# A nanobody interface with an opioid growth factor receptor-related protein

The site studied on this opioid growth factor receptor-related protein from Gammaproteobacteria posed a problem of mixed chemistry. Its helices and loops placed aromatic and aliphatic side chains among charged ones, so a binder had to cover nonpolar surface while accommodating polar neighbours. All structures and changes in binding described here came from computation, and none was measured.

Target sequence: HFWLEHDHKYIQVLFPIDEGTKFNQHAPLVTQADREAFANSEELRIAHLKVLDLLLDFWGLQRDGCEISSLLELSPANHVWLKSHDHNQLRLTRAIRSLYLLGNEQIAANLCDFLVAAARETGMVSDKTVEYWRNALKG

Starting nanobody (VHH): EVQLVESGGGLVQAGGSLRLSCAASGSDSDIIVAGWYRQAPGKQRVVVASILSSVFKQYSNSVKGRFTISRDNAKNTVYLQMNSLKPEDTAVYYCWLLLSRRGFYWGQGTQVTVSS

The predicted pose of the binder on its target:
């Protein structure tokens, strides 16, 4: 749990995407071949979901099949991404994008829907962040 | 207590090869993701290679074609085969592992020095 809050270097590897900041020469990018490999390999998609489940726990969330939920009341104390300008808001955007690209599209969509609903219920997340979350599902 | 044991570093001439290994001890948890970062003198730690499962591998552009990451699940060990080494590959190399139910761990680092 605690290591995820204090070690930020790994997210680029755990949730690879097709855009760098962009073309940061150190971060590898998802190719069309990678997308096809994941689409054709249940093993890879399951392994990627194991990564997601560890991060969901840190984010105060859980997954059952394709469904995303929270066992705890929505609050900044239980969900770090409800804090203003929290770096985890961008990490969630990256997770949604990576899952979408790599063959877990329904889970990516359900994660996005949960986050958008939570943002609207609490009023604690900016419209700009909600837009980033939604845009992670496009393309 | 989980500990990562890195080995295989050292001094080598340009054009040579080294094989780094990283073993997780003190845990029965499976490796989900593994990889290597490196830190050259005066620079930030940057990604070198990563592997998800046994098959999905990614490499930085600077090492693609020269380095190969692999893993042996029975030994809970990750390897980095480094061929055609260059002086600019000189760095401290850090393994990292994401262990199921345990989280993310860094090794202590192993020095690789490539002389011209």
């Amino acid at each position: 749990h605690f290591w995820l809050e204090h070690d930020h270097k790994y997210i680029q590897v755990l949730f690879p995407i097709d855009e760098g900041t962009k073309f940061n020469q150190h971060a590898p990018l998802v190719t069309q071949a990678d997308r096809e490999a994941f689409a054709n390999s249940e093993e890879l998609r399951i392994a990627h979901l194991k990564v997601l489940d560890l991060l969901l726990d840190f984010w105060g969330l859980q997954r059952d099949g394709c469904e995303i939920s929270s066992l705890l009341e929505l609050s900044p104390a239980n969900h770090v991404w409800l804090k203003s300008h929290d770096h985890n808001q961008l990490r969630l955007t990256r997770a949604i994008r990576s899952l979408y690209l790599l063959g877990n599209e329904q889970i990516a969509a359900n994660l996005c829907d949960f986050l958008v609903a939570a943002a609207r219920e609490t009023g604690m997340v900016s419209d700009k962040t909600v837009e980033y979350w939604r845009n992670a599902l496009k393309g | 207590e989980v500990q990562l044991v890195e080995s295989g570093g050292g001094l080598v001439q340009a054009g040579g090869s080294l094989r780094l290994s990283c073993a997780a001890s003190g845990s029965d948890s499976d490796i989900i993701v593994a990889g290597w970062y490196r830190q050259a003198p005066g620079k930030q730690r940057v990604v070198v290679a990563s592997i998800l499962s046994s098959v999905f591998k990614q490499y930085s552009n600077s090492v693609k074609g020269r380095f190969t990451i692999s893993r042996d699940n029975a030994k809970n060990t990750v390897y980095l085969q480094m061929n055609s080494l260059k002086p600019e590959d000189t760095a401290v190399y850090y393994c990292w592992l994401l262990l199921s139910r345990r989280g993310f761990y860094w090794g202590q680092g192993t020095q690789v020095t490539v002389s011209s």

Residues were numbered sequentially along each chain, not by an antibody convention. Every substitution was in the nanobody, and each mutant was made from and compared with the working design, the best found up to that point.

## The three CDR loops

The first mutant combined I32→L in CDR1 with F56→I in CDR2. I32 had rested on target K50, and F56 on target D34, F38 and L44. The mutant underperformed in silico and was dropped. The pose shifted: L32 added target A47 and V51, while I56 exchanged L44 for P16 and L102. Binder Y37 lost its hydrogen bond to the target K9 backbone, and binder L52 left F38 and A47. Removing the ring may have unseated CDR2.

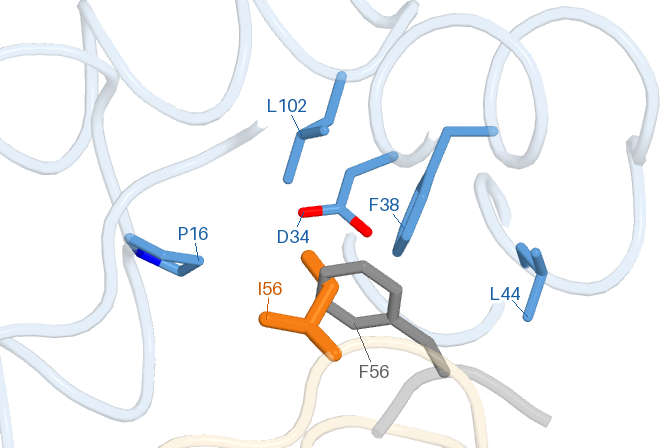
F56→I beside target P16, D34, F38, L44 and L102, with the old side chain gray, the new one orange and target residues blue. Dashes in these pictures mark polar contacts in a single prediction; some don't hold up in repeat predictions, and the text doesn't count them.

In CDR3, L99→Y and S100→E replaced a leucine that grazed target L54 and a serine with no steady partner. Predicted affinity was higher, and both entered the working design. Y99 stayed peripheral, but E100 formed a salt bridge with target K50, making charge pairing the likelier explanation.

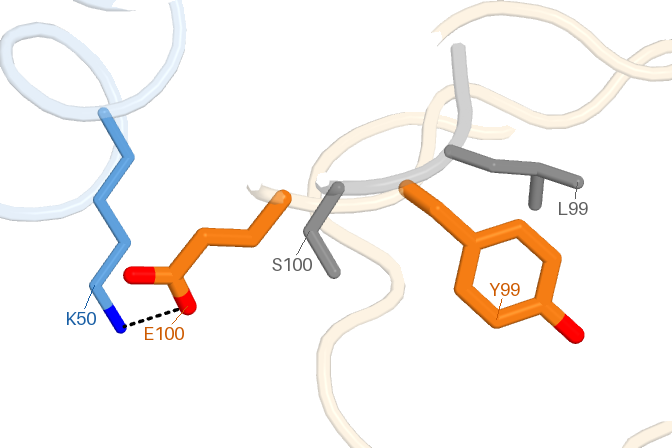
S100→E and L99→Y, shown with target K50.

I32→L was next paired with R102→G in CDR3. I32 now lay against target A47, K50 and V51, whereas R102 only brushed L54. The pair was expected to help and was retained. Both positions kept the same partners, so their contacts did not explain the gain.

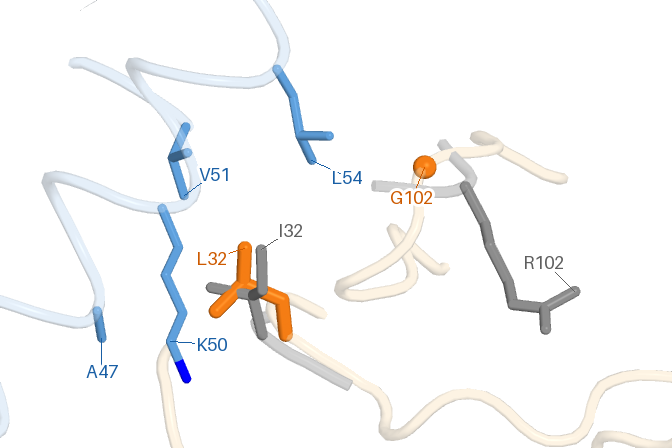
I32→L and R102→G near target A47, K50, V51 and L54.

The same positions then received L32→Y and G102→P, altering the leucine on target A47, K50 and V51 and the glycine near L54. This mutant was far inferior by the score. Both new residues reached L54, but Y32 left A47 and V51, and binder E100 lost its salt bridge. A bulky ring or a stiffened CDR3 could have disturbed the arrangement around K50.

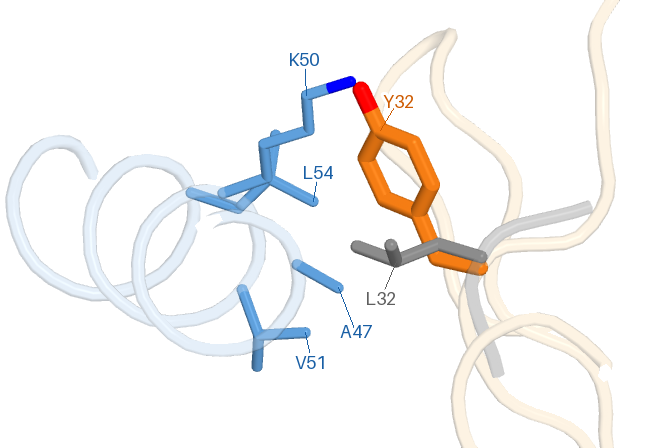
L32→Y with target A47, K50, V51 and L54.

## Around target V13 and the P28 loop

S50→Q in CDR2 and Y99→H changed residues that had only skimmed target V13 and L54, respectively. They were expected to reduce affinity sharply. Q50 packed against V13 and hydrogen-bonded to its backbone, while H99 remained marginal. These contacts did not account for the loss, although burying a larger polar group may have cost more than the bond returned.

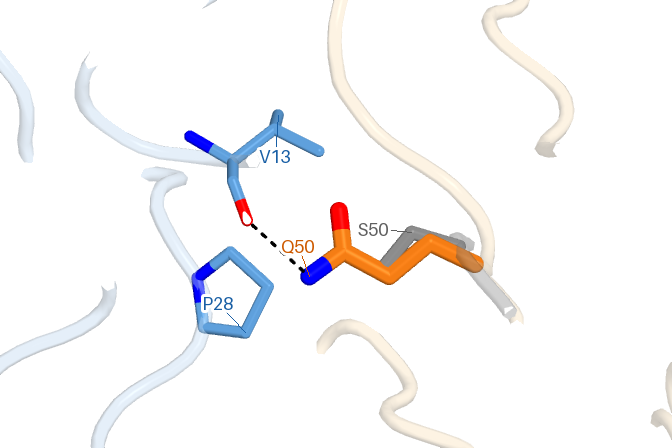
S50→Q alongside target V13 and P28.

Another mutant carried V33→F in CDR1 and Q58→N in CDR2. V33 had contacted target L14, and Q58 target P16 and P28. Predicted affinity fell steeply. F33 added V13, but the shorter N58 lost P16. Binder Y37 lost V13 and its bond to K9, and binder L98 left L14, suggesting that the new ring crowded its neighbours.

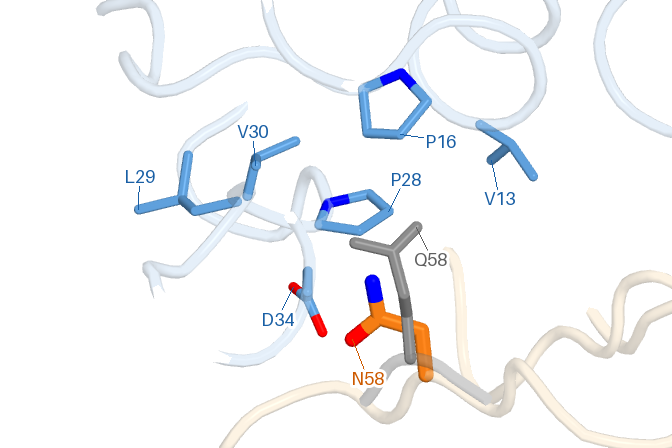
Q58→N with target V13, P16, P28, L29, V30 and D34.

Q58→M was combined with G103→S and F104→S in CDR3. Q58 had touched target P16 and P28, G103 nothing consistently, and F104 target W3 and Y10. The mutant outperformed the working design in silico and replaced it. M58 extended the packing to L29 and V30, plausibly because a long, flexible, nonpolar chain suited this hydrophobic loop. S103 found no partner and S104 kept only W3, while binder W96 exchanged V13 for W3, Y10 and L14. No single substitution could be credited.

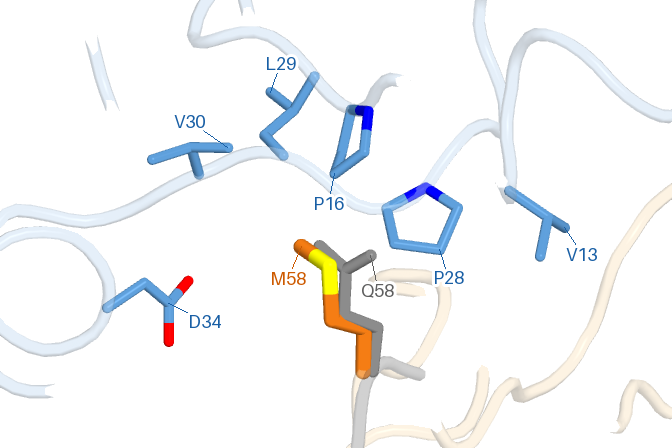
Q58→M beside target V13, P16, P28, L29, V30 and D34.

## Position 32 and the nonpolar patches

L32→D, F56→D and Y59→M came together. L32 had covered target A47, K50 and V51; F56 had covered D34, F38 and L44; and Y59, in CDR2, had grazed P28. The combination was expected to hurt severely, and no reliable binding geometry emerged. Carboxylates probably suited these largely nonpolar patches poorly, with D56 also risking repulsion from target D34.

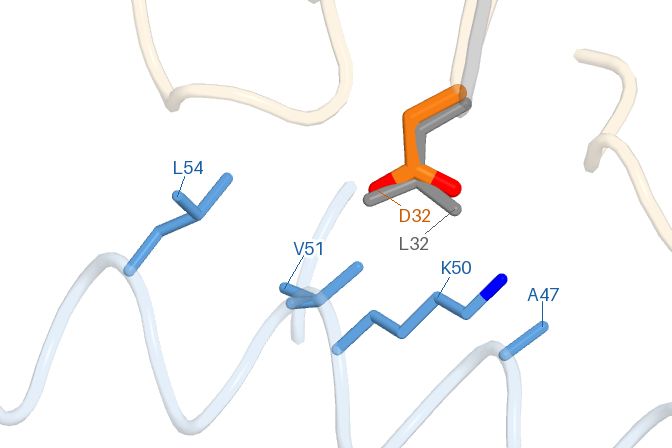
L32→D, laid onto the earlier design's pose, with target A47, K50, V51 and L54.

L32→W and M58→V replaced the leucine on target A47, K50 and V51 and the methionine spanning P16 and P28 to V30. The mutant underperformed badly in silico and could not be placed with confidence. Tryptophan may have been too large, valine too short, or both.

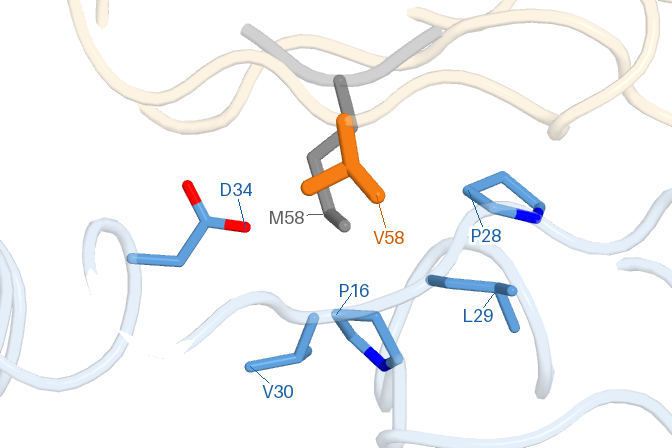
M58→V with target P16, P28, L29, V30 and D34.

L32→G was then paired with W96→D in CDR3, removing the side chains that met target A47, K50 and V51 and target W3, Y10 and L14. Predicted affinity was far lower, again without a dependable pose. The likely cause was lost packing in both regions, compounded by a charge facing hydrophobic surface.

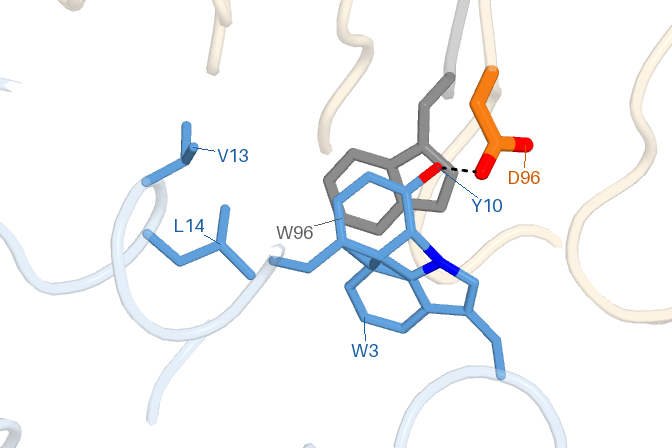
W96→D near target W3, Y10, V13 and L14.

## The margins of the interface

D28→L in CDR1 accompanied E100→T and S104→G. D28 had no stable partner, E100 paired with target K50, and S104 touched target W3. The result was inferior by the score. L28 made no steady contact, T100 merely brushed L54, and G104 barely reached W3. Losing the salt bridge was a plausible cause, consistent with the earlier gain when E100 arrived.

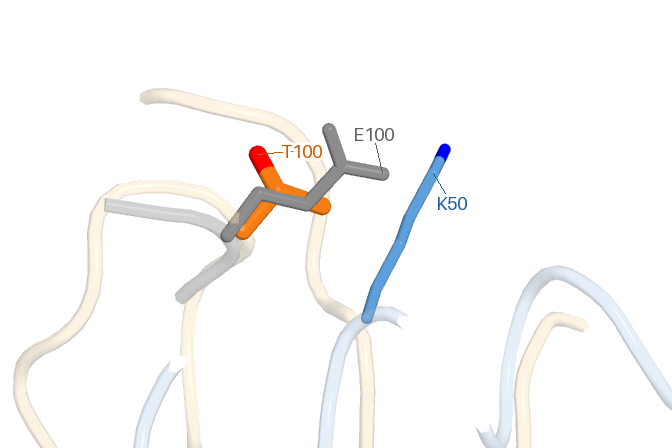
E100→T, shown with target K50.

L32→I and S50→A altered the leucine on target A47, K50 and V51 and the serine now resting on V13. Predicted affinity was essentially unchanged, and the working design stood. I32 retained only A47, A50 kept V13, and binder M58 lost L29 and V30. Both positions apparently tolerated conservative changes, despite the reduced packing.

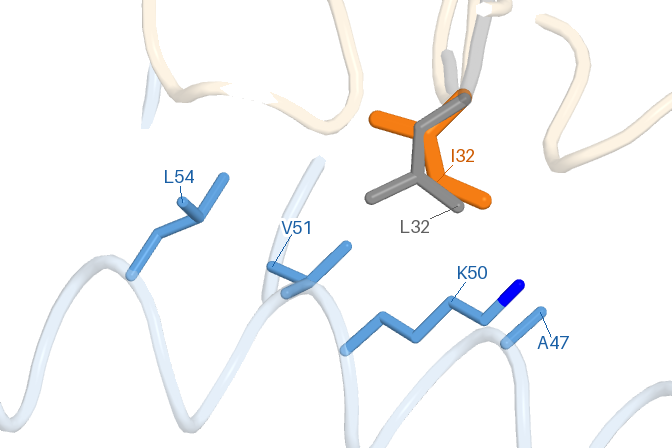
L32→I against target A47, K50, V51 and L54.

Within CDR2, V55→I and Y59→R replaced a valine on target L44 and a tyrosine at the fringe of P28. The mutant performed about equally in silico and was not adopted. I55 added target E43 and R59 stayed peripheral, suggesting some latitude at these edges.

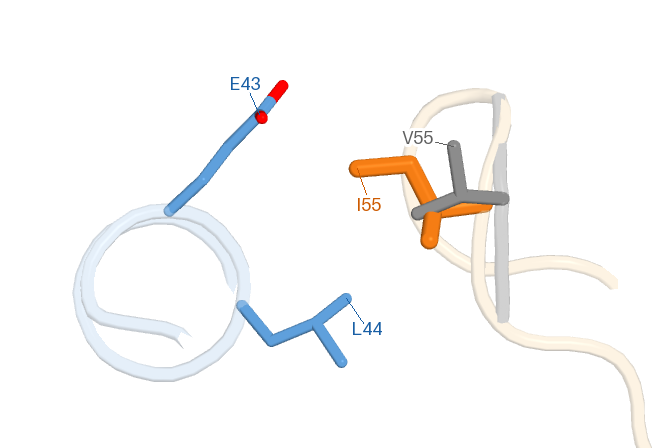
V55→I next to target E43 and L44.

## The target W3, L14 and F38 surfaces

W96→I and R101→F, both in CDR3, changed the tryptophan on target W3, Y10 and L14 and an arginine that skimmed L54. A large drop in affinity was predicted. I96 held only Y10, and F101 gained nothing. Hydrophobicity alone seemed insufficient at position 96, where the broad indole had bridged the patch.

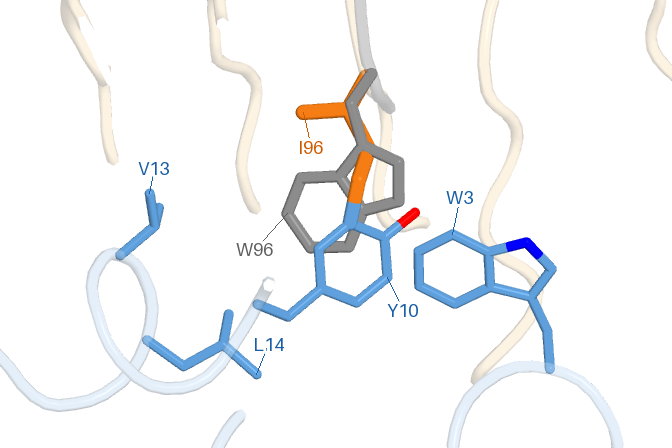
W96→I with target W3, Y10, V13 and L14.

V55→F was combined with L98→Q and G102→V in CDR3. V55 had touched target L44, L98 had packed on W3, L14 and L54, and the G102 backbone now hydrogen-bonded to W3. The mutant was expected to reduce affinity greatly. F55 added E43, but Q98 kept only L54, V102 lost the hydrogen bond, and binder W96 traded W3 for V13. A polar amide and a less flexible backbone probably loosened the hold on W3.

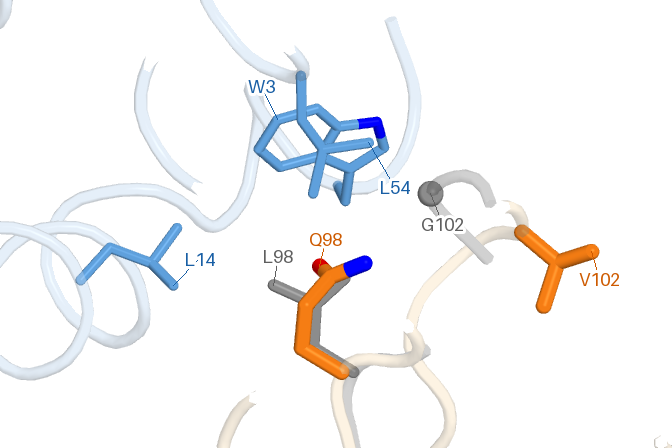
L98→Q and G102→V beside target W3, L14 and L54.

L32→F and the CDR2 substitution L52→I replaced the leucines on target A47, K50 and V51 and on target F38 and A47. The mutant was far inferior by the score. F32 kept the same partners, whereas I52 lost F38 and only grazed V13 and A47. Binder W96 also left L14. Branching closer to the backbone may have denied I52 the necessary reach, although a cost from F32 could not be excluded.

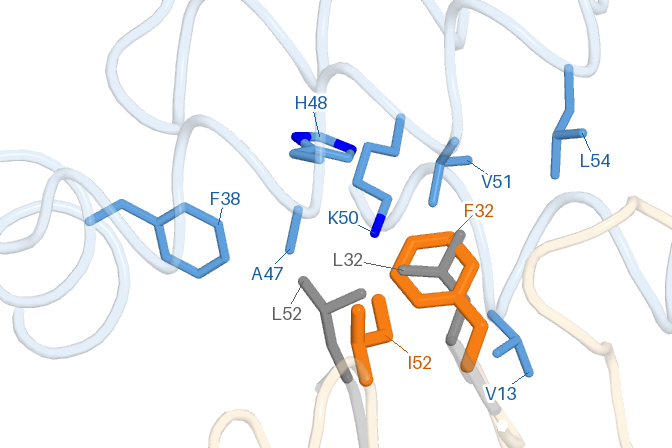
L32→F and L52→I with target V13, F38, A47, H48, K50, V51 and L54.

## What the target asked of a binder

The best design carried I32→L, Q58→M, L99→Y, S100→E, R102→G, G103→S and F104→S. Its predicted affinity was far higher than that of the starting nanobody, and its interface was modelled with confidence.

Final nanobody: EVQLVESGGGLVQAGGSLRLSCAASGSDSDILVAGWYRQAPGKQRVVVASILSSVFKMYSNSVKGRFTISRDNAKNTVYLQMNSLKPEDTAVYYCWLLYERGSSYWGQGTQVTVSS

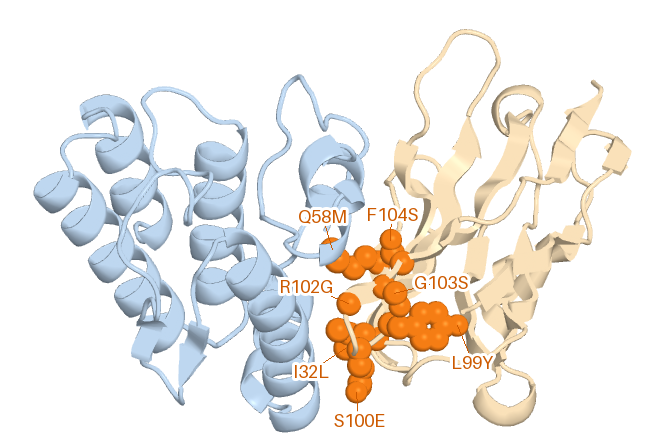
The final complex, with the target pale blue, the binder pale orange and side chains differing from the start as orange spheres.

The predictions favored nonpolar side chains of well-matched shape. Binder W96 and L98 covered the target's W3, Y10, L14 and L54 surface, L52 and F56 covered the F38 region, and M58 lay along the P28 loop. Position 32 suited leucine or isoleucine against target A47, and position 50 a small residue against V13. Polar support came from binder E100 pairing with target K50, the G102 backbone bonding to W3, and framework Y37 and W106 bonding to the K9 backbone and D7.

Because substitutions were always combined, individual effects remained inferences. The predictions nevertheless argued against aromatic residues at 32 and 33, charges on the nonpolar patches, smaller or more polar replacements at 56, 58, 96 and 98, isoleucine at 52, proline or valine at 102, and giving up the acidic partner of target K50.